# Side-chain changes in a nanobody against a bacterial integrase

The target is a bacterial integrase, or one domain of it: MSTISKGDLQFTYSWTAIRGDDPRLTGKPDDVLLNRHEGYEVLPFINSFCSRHNFGGAQATKAHALKAERLIRNQLPSNIRSRQHVSEWLVKYWGTYQ

The starting nanobody, numbered sequentially along its chain: QVQLQESGGGLVQAGGSLRLSCKASGITFSSAIMTWYRQAPGKERELVALILGENFTNTVDSVKGRFTISRDNVQNTVYLEMNNLKPEDTAVYYCNAFLFSSYRDYWGQGTQVTVSS

The predicted pose of the binder on its target:
Amino acid sequence: MSTISKGDLQFTYSWTAIRGDDPRLTGKPDDVLLNRHEGYEVLPFINSFCSRHNFGGAQATKAHALKAERLIRNQLPSNIRSRQHVSEWLVKYWGTYQ
Amino acid sequence: QVQLQESGGGLVQAGGSLRLSCKASGITFSSAIMTWYRQAPGKERELVALILGENFTNTVDSVKGRFTISRDNVQNTVYLEMNNLKPEDTAVYYCNAFLFSSYRDYWGQGTQVTVSS
């Protein structure tokens, strides 16, 4: 289980409530842009990314979710913006950065 | 159109080795999560190993040190090197690709590995 909570996050975010249904909670992270400064978007995104892909059958750890957070904050190019492209980027470069 | 084709299975004696191959087409290989699974008769399909991007791999504890997953980005092929095989490794081995563009898993048809004592 790779679930982390708001209190586990390593960086400062805005926490703006989103009115109505939130498509980030319905699974597919394809065309919707990821606001990497919004905690209500980043937290479920990294939890879902790590949960979905359990990293080889080993228990996904909080460390995997925190790594995803660091990569998004510190390494992700600013022109990689859709949830699909962020996910693809994370997979491509997972072994490249700590 | 995504297609996955496994090969390299067969019959081998305990202690032996095999190399499985999975050739992928119709995908952006470097952005896919490539995984080997296996299913023994009467058992559920289980994850064996995965590879993320170019250089992150992981294997389950039961095969750690014996199986190695790798990839060839020029050939769009994922490999499973299986050493020191045991009868309990007998299963159909399946290649899986997960694509974020479709948010779907794609499966090959499987290749049989049989390890005799």

All structures and effects on binding described here are computed predictions, not measurements.

## The CDR2 and CDR3 side chains around target V91

The first mutant carries L52F in CDR2, where the leucine lies against target F55, V91 and W94. The change is predicted to weaken binding greatly relative to the starting design, which remains the reference, meaning the best design so far. The mutant cannot be placed reliably on the target. A rigid phenyl ring may fit this hydrophobic patch less readily than leucine.

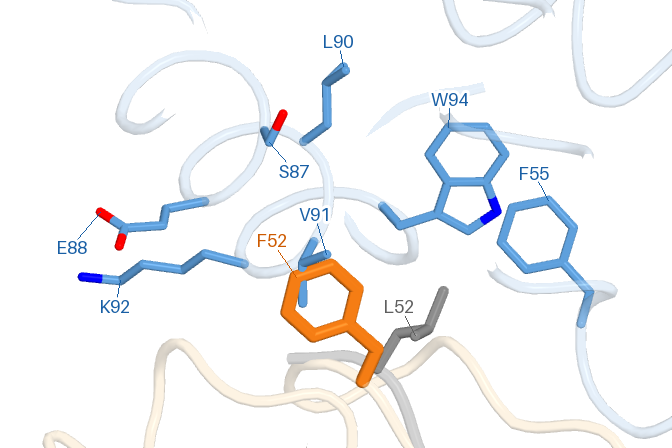
L52F laid onto the reference pose near target F55, V91 and W94, with the old side chain gray, the new one orange and target residues blue. Here and below, any dashes link polar atoms that lie close in one sampled model; the text counts only contacts that most of the models share.

F100S replaces a CDR3 ring that touches target F49, H53, S87, E88 and V91. The mutant is a much poorer predicted binder, with no dependable pose. Serine probably leaves a hollow that none of the present neighbors can fill.

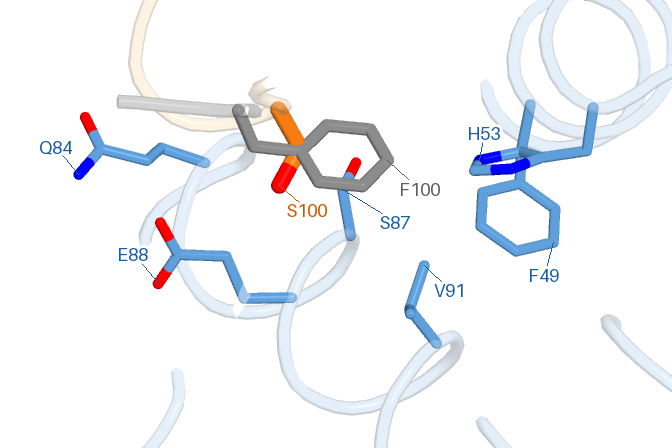
F100S among target F49, H53, S87 and V91.

The next mutant pairs F100S, at that same patch, with E54G, at a CDR2 glutamate that only grazes target K92. The pair is expected to hurt badly. Its binding geometry is uncertain, and the glycine apparently cannot make up for the missing ring.

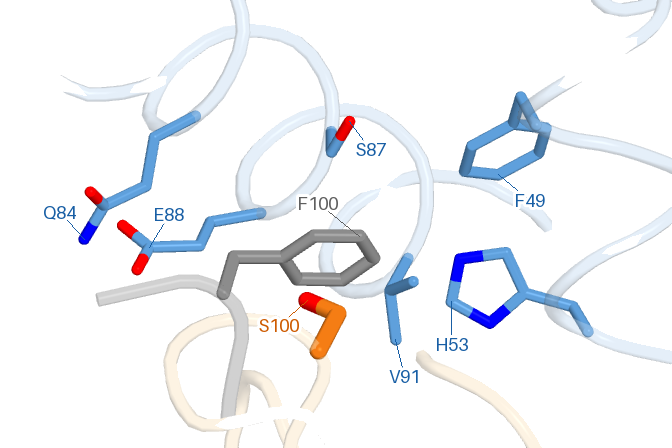
F100S in the double mutant, beside target F49, H53 and V91.

N55G removes a CDR2 side chain resting on target G95, while F100Y adds a hydroxyl to the ring beside target F49 and H53. Together they are predicted to weaken binding sharply. No clear pose emerges, so either a buried hydroxyl or a looser CDR2 could be responsible.

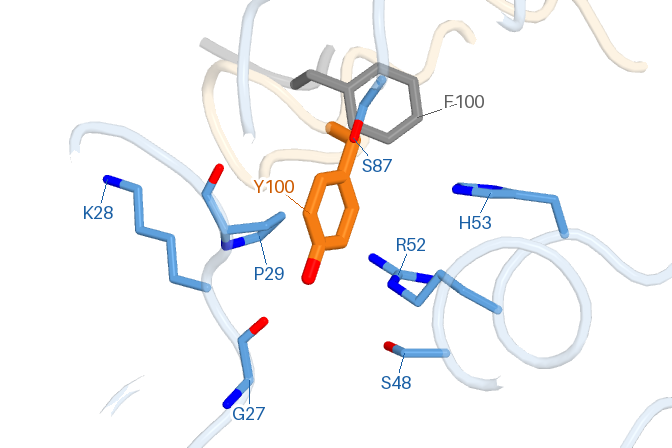
F100Y laid onto the reference pose near target R52, H53 and S87.

L52W, F56Y and F100S come next. Binder L52 and F56 both touch target F55 and W94, while L52 and F100 share target V91. The result is a far poorer predicted binder than the reference. With no trustworthy placement, there are no new contacts to explain the loss.

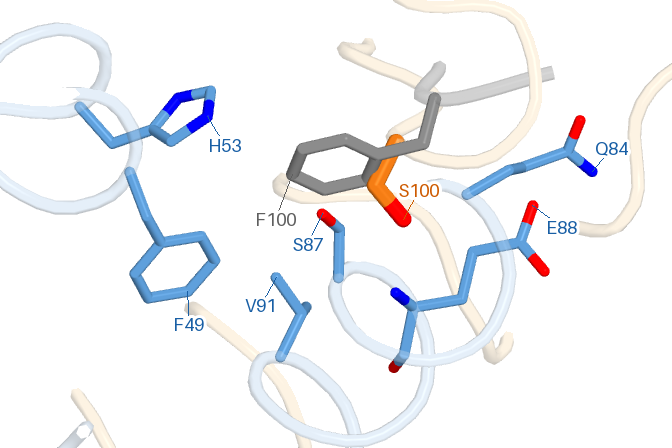
F100S from the triple mutant, laid onto the reference pose near target F49, H53 and V91.

## CDR1 and the rim of the interface

A32R alters a CDR1 alanine that just brushes target V91. This is expected to hurt severely, and the nanobody's position becomes uncertain. A long, charged side chain may be hard to accommodate next to that hydrophobic residue.

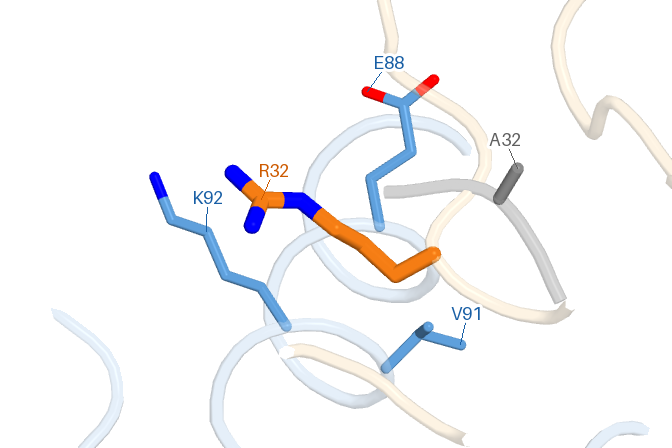
A32R laid onto the reference pose near target E88, V91 and K92.

S31P, at a CDR1 serine touching target E88, is combined with N55G and F100Y, whose original residues meet target G95 and the patch around target H53. The combination is predicted to weaken binding, and it gives no reliable pose. The loss is smaller than with N55G and F100Y alone, so proline may offset part of their cost.

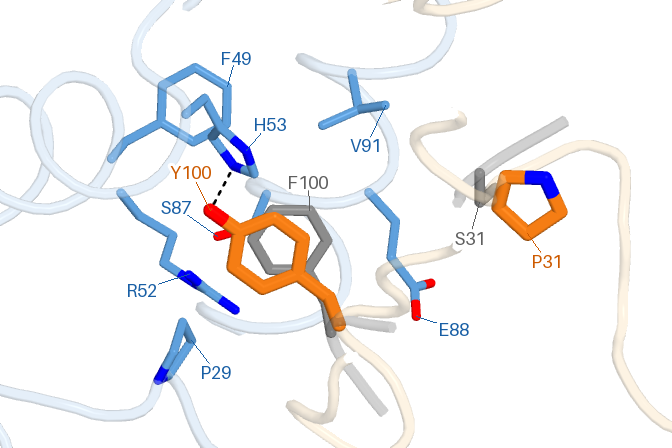
F100Y and S31P with target R52, H53, E88 and V91.

N55Y and S102W put aromatic rings where binder N55 meets target G95 and where S102, in CDR3, skims target K28. This mutant is a much poorer predicted binder. Its placement is unresolved, and although added bulk is a plausible cause, neither change can be singled out.

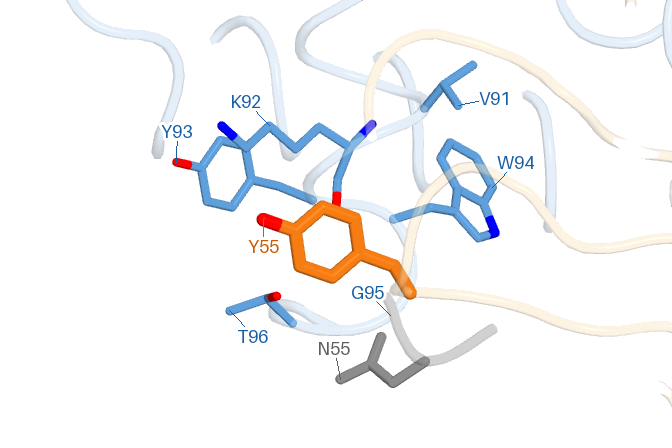
N55Y laid onto the reference pose near target W94, G95 and T96.

S31A and N55G trim the side chains that touch target E88 and G95, respectively. They are expected to hurt greatly, again leaving no dependable geometry. Every mutant altering binder N55 has fared worse, which hints that asparagine suits this loop, but each also carries another change.

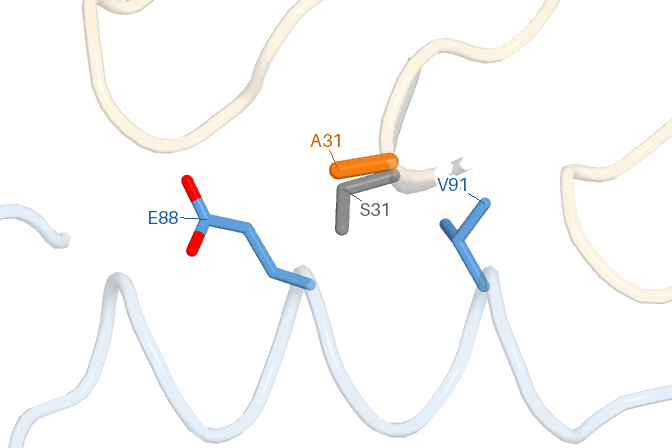
S31A laid onto the reference pose beside target E88 and V91.

S31Y enlarges the residue against target E88, and Y103E replaces a CDR3 tyrosine lying on target K28 and P29. The pair is predicted to strengthen binding, and this mutant becomes the reference. Y31 reaches both E88 and K92 on the target, and E103 makes a backbone hydrogen bond to target R52. Binder D105 loses its salt bridge to that arginine, and binder N58 its hydrogen bond to the backbone of target F55. Broader packing by tyrosine, or an acid near the arginine, may outweigh these losses.

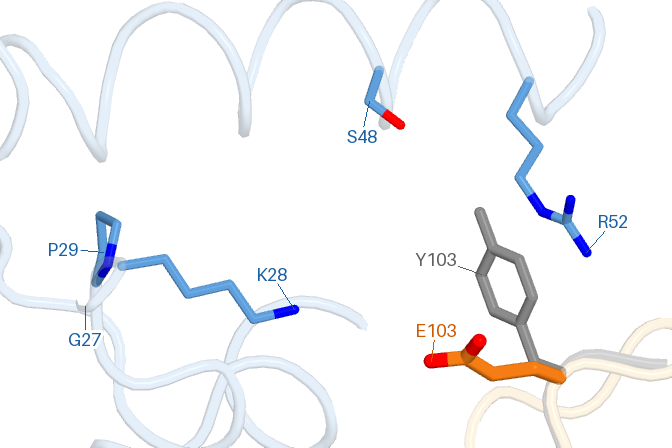
Y103E with target K28, P29 and R52.

## The CDR2 turn and its neighboring contacts

E54G, now on its own, removes the glutamate that lightly touches target K92. The change is expected to help and is carried forward. G54 itself only skims the target, but binder G53 gains a backbone hydrogen bond with target G95 and binder N58 regains its bond to target F55, while binder N55 loses contact with G95. Glycine probably lets the turn adopt a shape that pairs better with the target backbone.

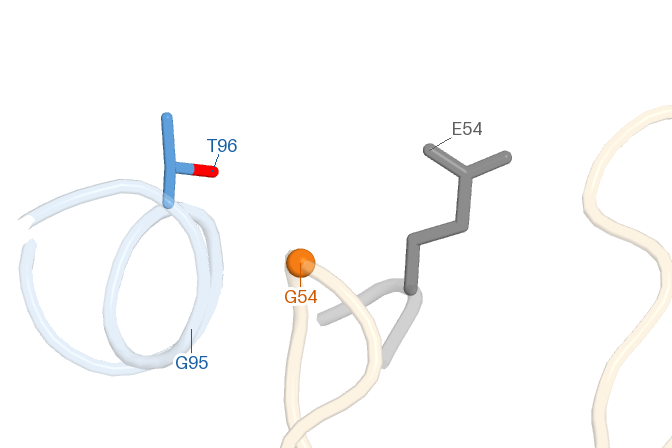
E54G next to target G95 and T96.

G53L alters the glycine whose backbone bonds to target V91 and G95, and F100K replaces the ring against target F49, H53 and V91. Predicted binding weakens greatly, and no reliable pose remains. Leucine could distort the turn, and lysine could bring an unpaired charge into a largely hydrophobic site.

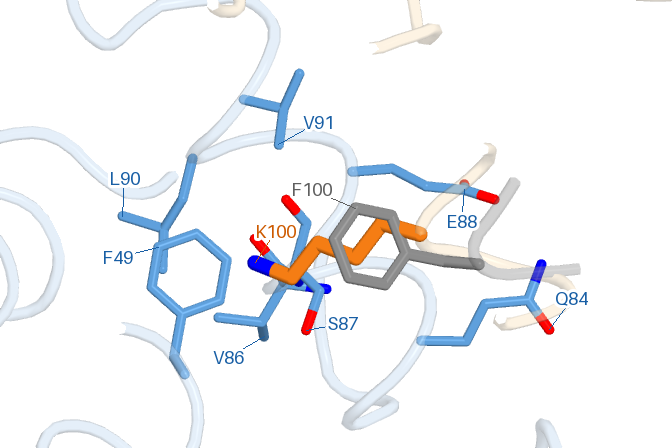
F100K laid onto the reference pose near target F49, S87, E88 and V91.

I33V, L52F and N58R act on residues touching target H53 and V91, F55 and W94, and F55 and G56, respectively. The mutant is a far poorer predicted binder. The new side chains keep those contacts, and F52 adds target V91. Elsewhere, however, binder S30 leaves target K92, binder L50 leaves target F55, and binder G53 loses its bond to target G95. The phenyl ring may displace its neighbors, consistent with L52F alone, though the other changes may contribute.

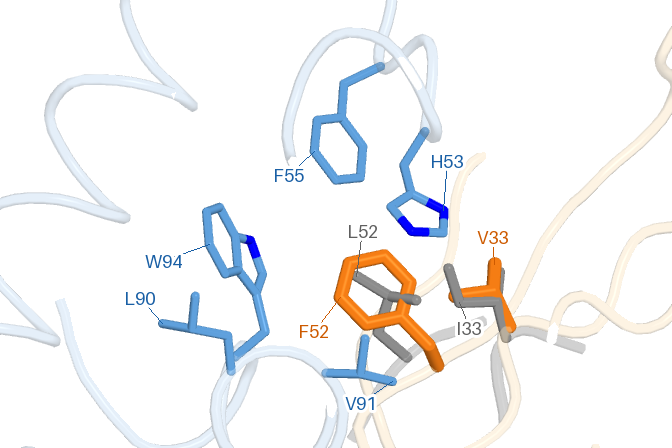
L52F and I33V with target H53, F55, V91 and W94.

S30G removes a CDR1 side chain touching target K92, and F98Y modifies a CDR3 ring lying on target H53. Predicted binding is essentially unchanged, so the reference stands. G30 only grazes target V91 and K92, Y98 only grazes target R52, and framework L47 loses contact with target G56. The lost packing seems to contribute little, unless the two changes offset each other.

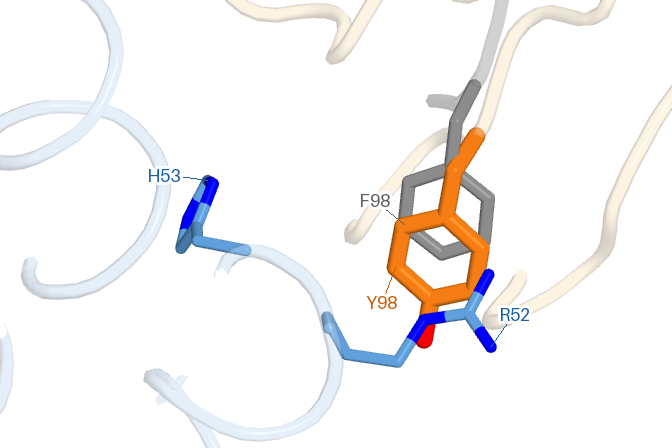
F98Y beside target R52 and H53.

## The aromatic patch at target F49, H53, F55 and W94

Y31H, F56W and F100T span all three loops. Binder Y31 touches target E88 and K92, F56 lies on target W94, and F100 covers the patch around target F49 and V91. The combination is expected to hurt substantially. H31 keeps its partners and W56 adds target F55 and H64, but T100 retains only target H53. Uncovering target F49 probably costs more than is gained, even with binder S101 now touching target Q84 and E88.

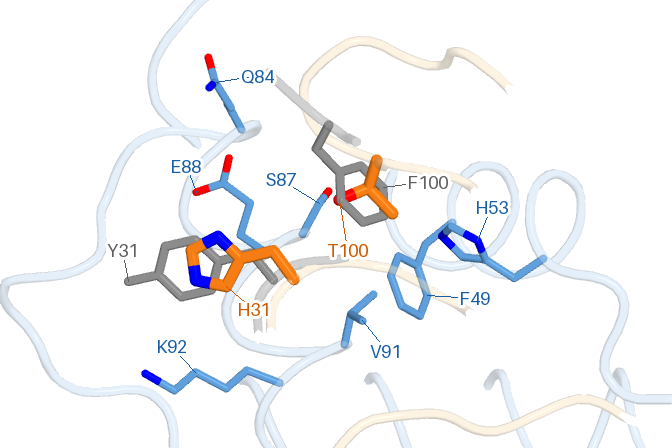
F100T and Y31H with target F49, H53, E88 and K92.

L52W alone enlarges the leucine that rests on target F55 and W94. It is predicted to weaken binding greatly, and the mutant has no clear placement. One possibility is that the indole competes for space with binder F100.

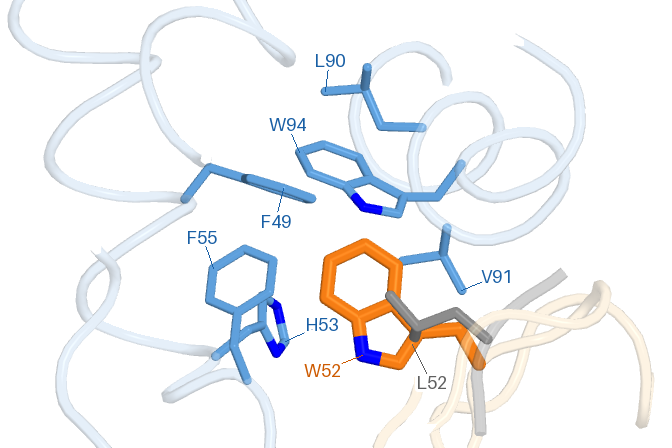
L52W among target F49, H53, F55, V91 and W94.

L52W, F56Y and F100S are now applied together to the current reference, in which L52 touches target F55 and W94, F56 touches target W94, and F100 touches target F49, H53, S87, E88 and V91. This mutant is a better predicted binder and becomes the reference. W52 spreads across target F49, H53, N54, F55, V91 and W94 and hydrogen bonds to the backbone of target N54. Y56 bonds to the backbone of target F55, S100 bonds to target H53, and binder G54 gains a backbone bond with target K92.

The likely explanation is a trade of space: serine makes room, and tryptophan covers much of the surface that F100 vacates. Yet the same changes fare very poorly in the starting design. Their benefit therefore depends on S31Y, Y103E or E54G, with the flexible glycine in the same loop a plausible but unproven cause.

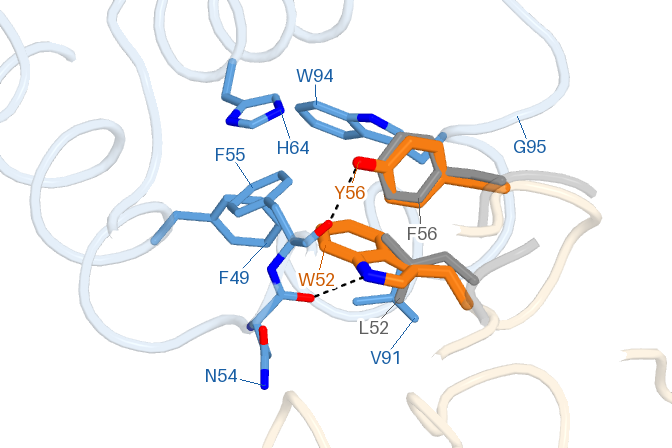
L52W and F56Y with target F49, N54, F55 and W94.

Y56L replaces the tyrosine that lies against target F55 and W94 and bonds to the F55 backbone. The change is expected to hurt greatly. L56 keeps only target W94, and binder W52 stops packing against target N54. Hydrophobicity alone appears insufficient here, since leucine has neither the ring's reach nor its hydroxyl.

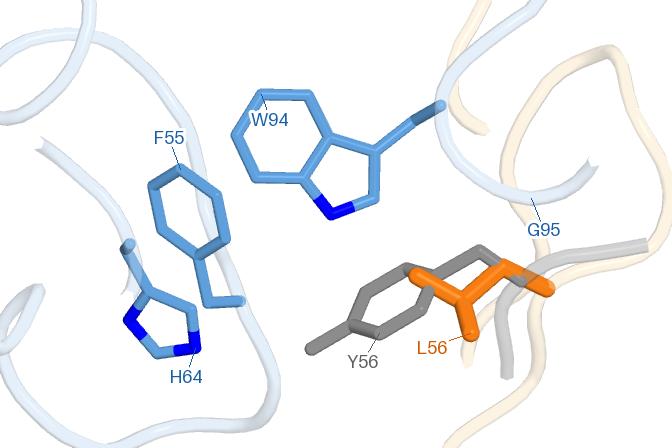
Y56L near target F55, H64 and W94.

W52L and Y56I put aliphatic side chains in place of the rings that cover target F55 and W94 and bond to the target backbone. The mutant is a much poorer predicted binder, without a reliable pose. With serine at binder position 100, probably no side chain is left to fill the space by target F49.

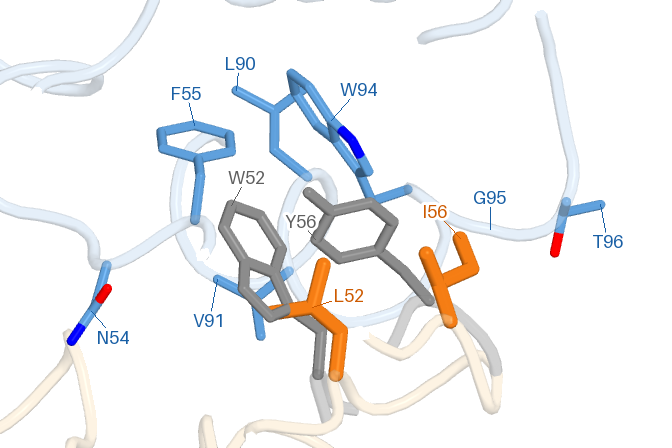
W52L and Y56I laid onto the reference pose near target N54, F55, V91 and W94.

## What the target surface asks of a binder

The best design carries S31Y, L52W, E54G, F56Y, F100S and Y103E. It is a far better predicted binder than the start, and its interface is modelled with confidence.

Its sequence is: QVQLQESGGGLVQAGGSLRLSCKASGITFSYAIMTWYRQAPGKERELVALIWGGNYTNTVDSVKGRFTISRDNVQNTVYLEMNNLKPEDTAVYYCNAFLSSSERDYWGQGTQVTVSS

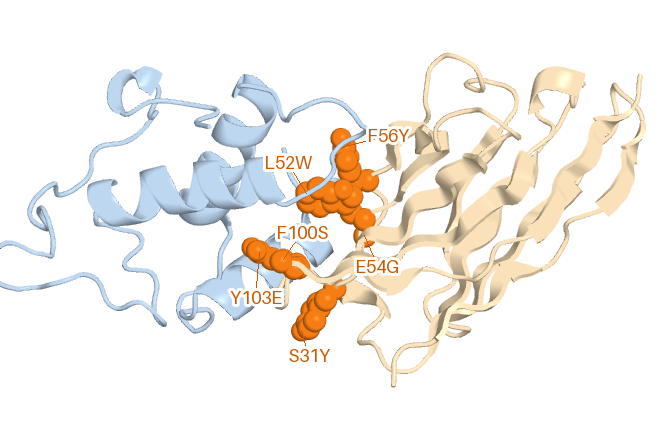
The whole final complex, with the target pale blue, the nanobody pale orange and the side chains that differ from the start as orange spheres.

The predictions favor one large aromatic side chain against target F49, H53 and V91. Binder F100 can supply it, but the best arrangement uses W52 with a small, polar S100. Beside them, position 56 favors tyrosine, which both lies against target F55 and W94 and bonds to the target backbone. Glycines at binder positions 53 and 54 suit backbone pairing with target V91 and K92, while binder I33, L50 and N58 support the central patch and framework Y37 bonds to target N54.

At the rim, the favored design sets Y31 against target E88 and K92 and forms a salt bridge from E103 to target R52, although these two changes are only assessed together. Binder S101 adds a hydrogen bond to target E88.

The predictions argue against shrinking F100 with nothing to replace it, placing rings at both 52 and 100, using an aliphatic residue at 56, or putting arginine at 32. Changes to binder G53 and N55 also look risky, though the evidence comes only from combinations. Above all, they favor choosing positions 52, 56 and 100 as a set, and judging that set within the loops that surround it.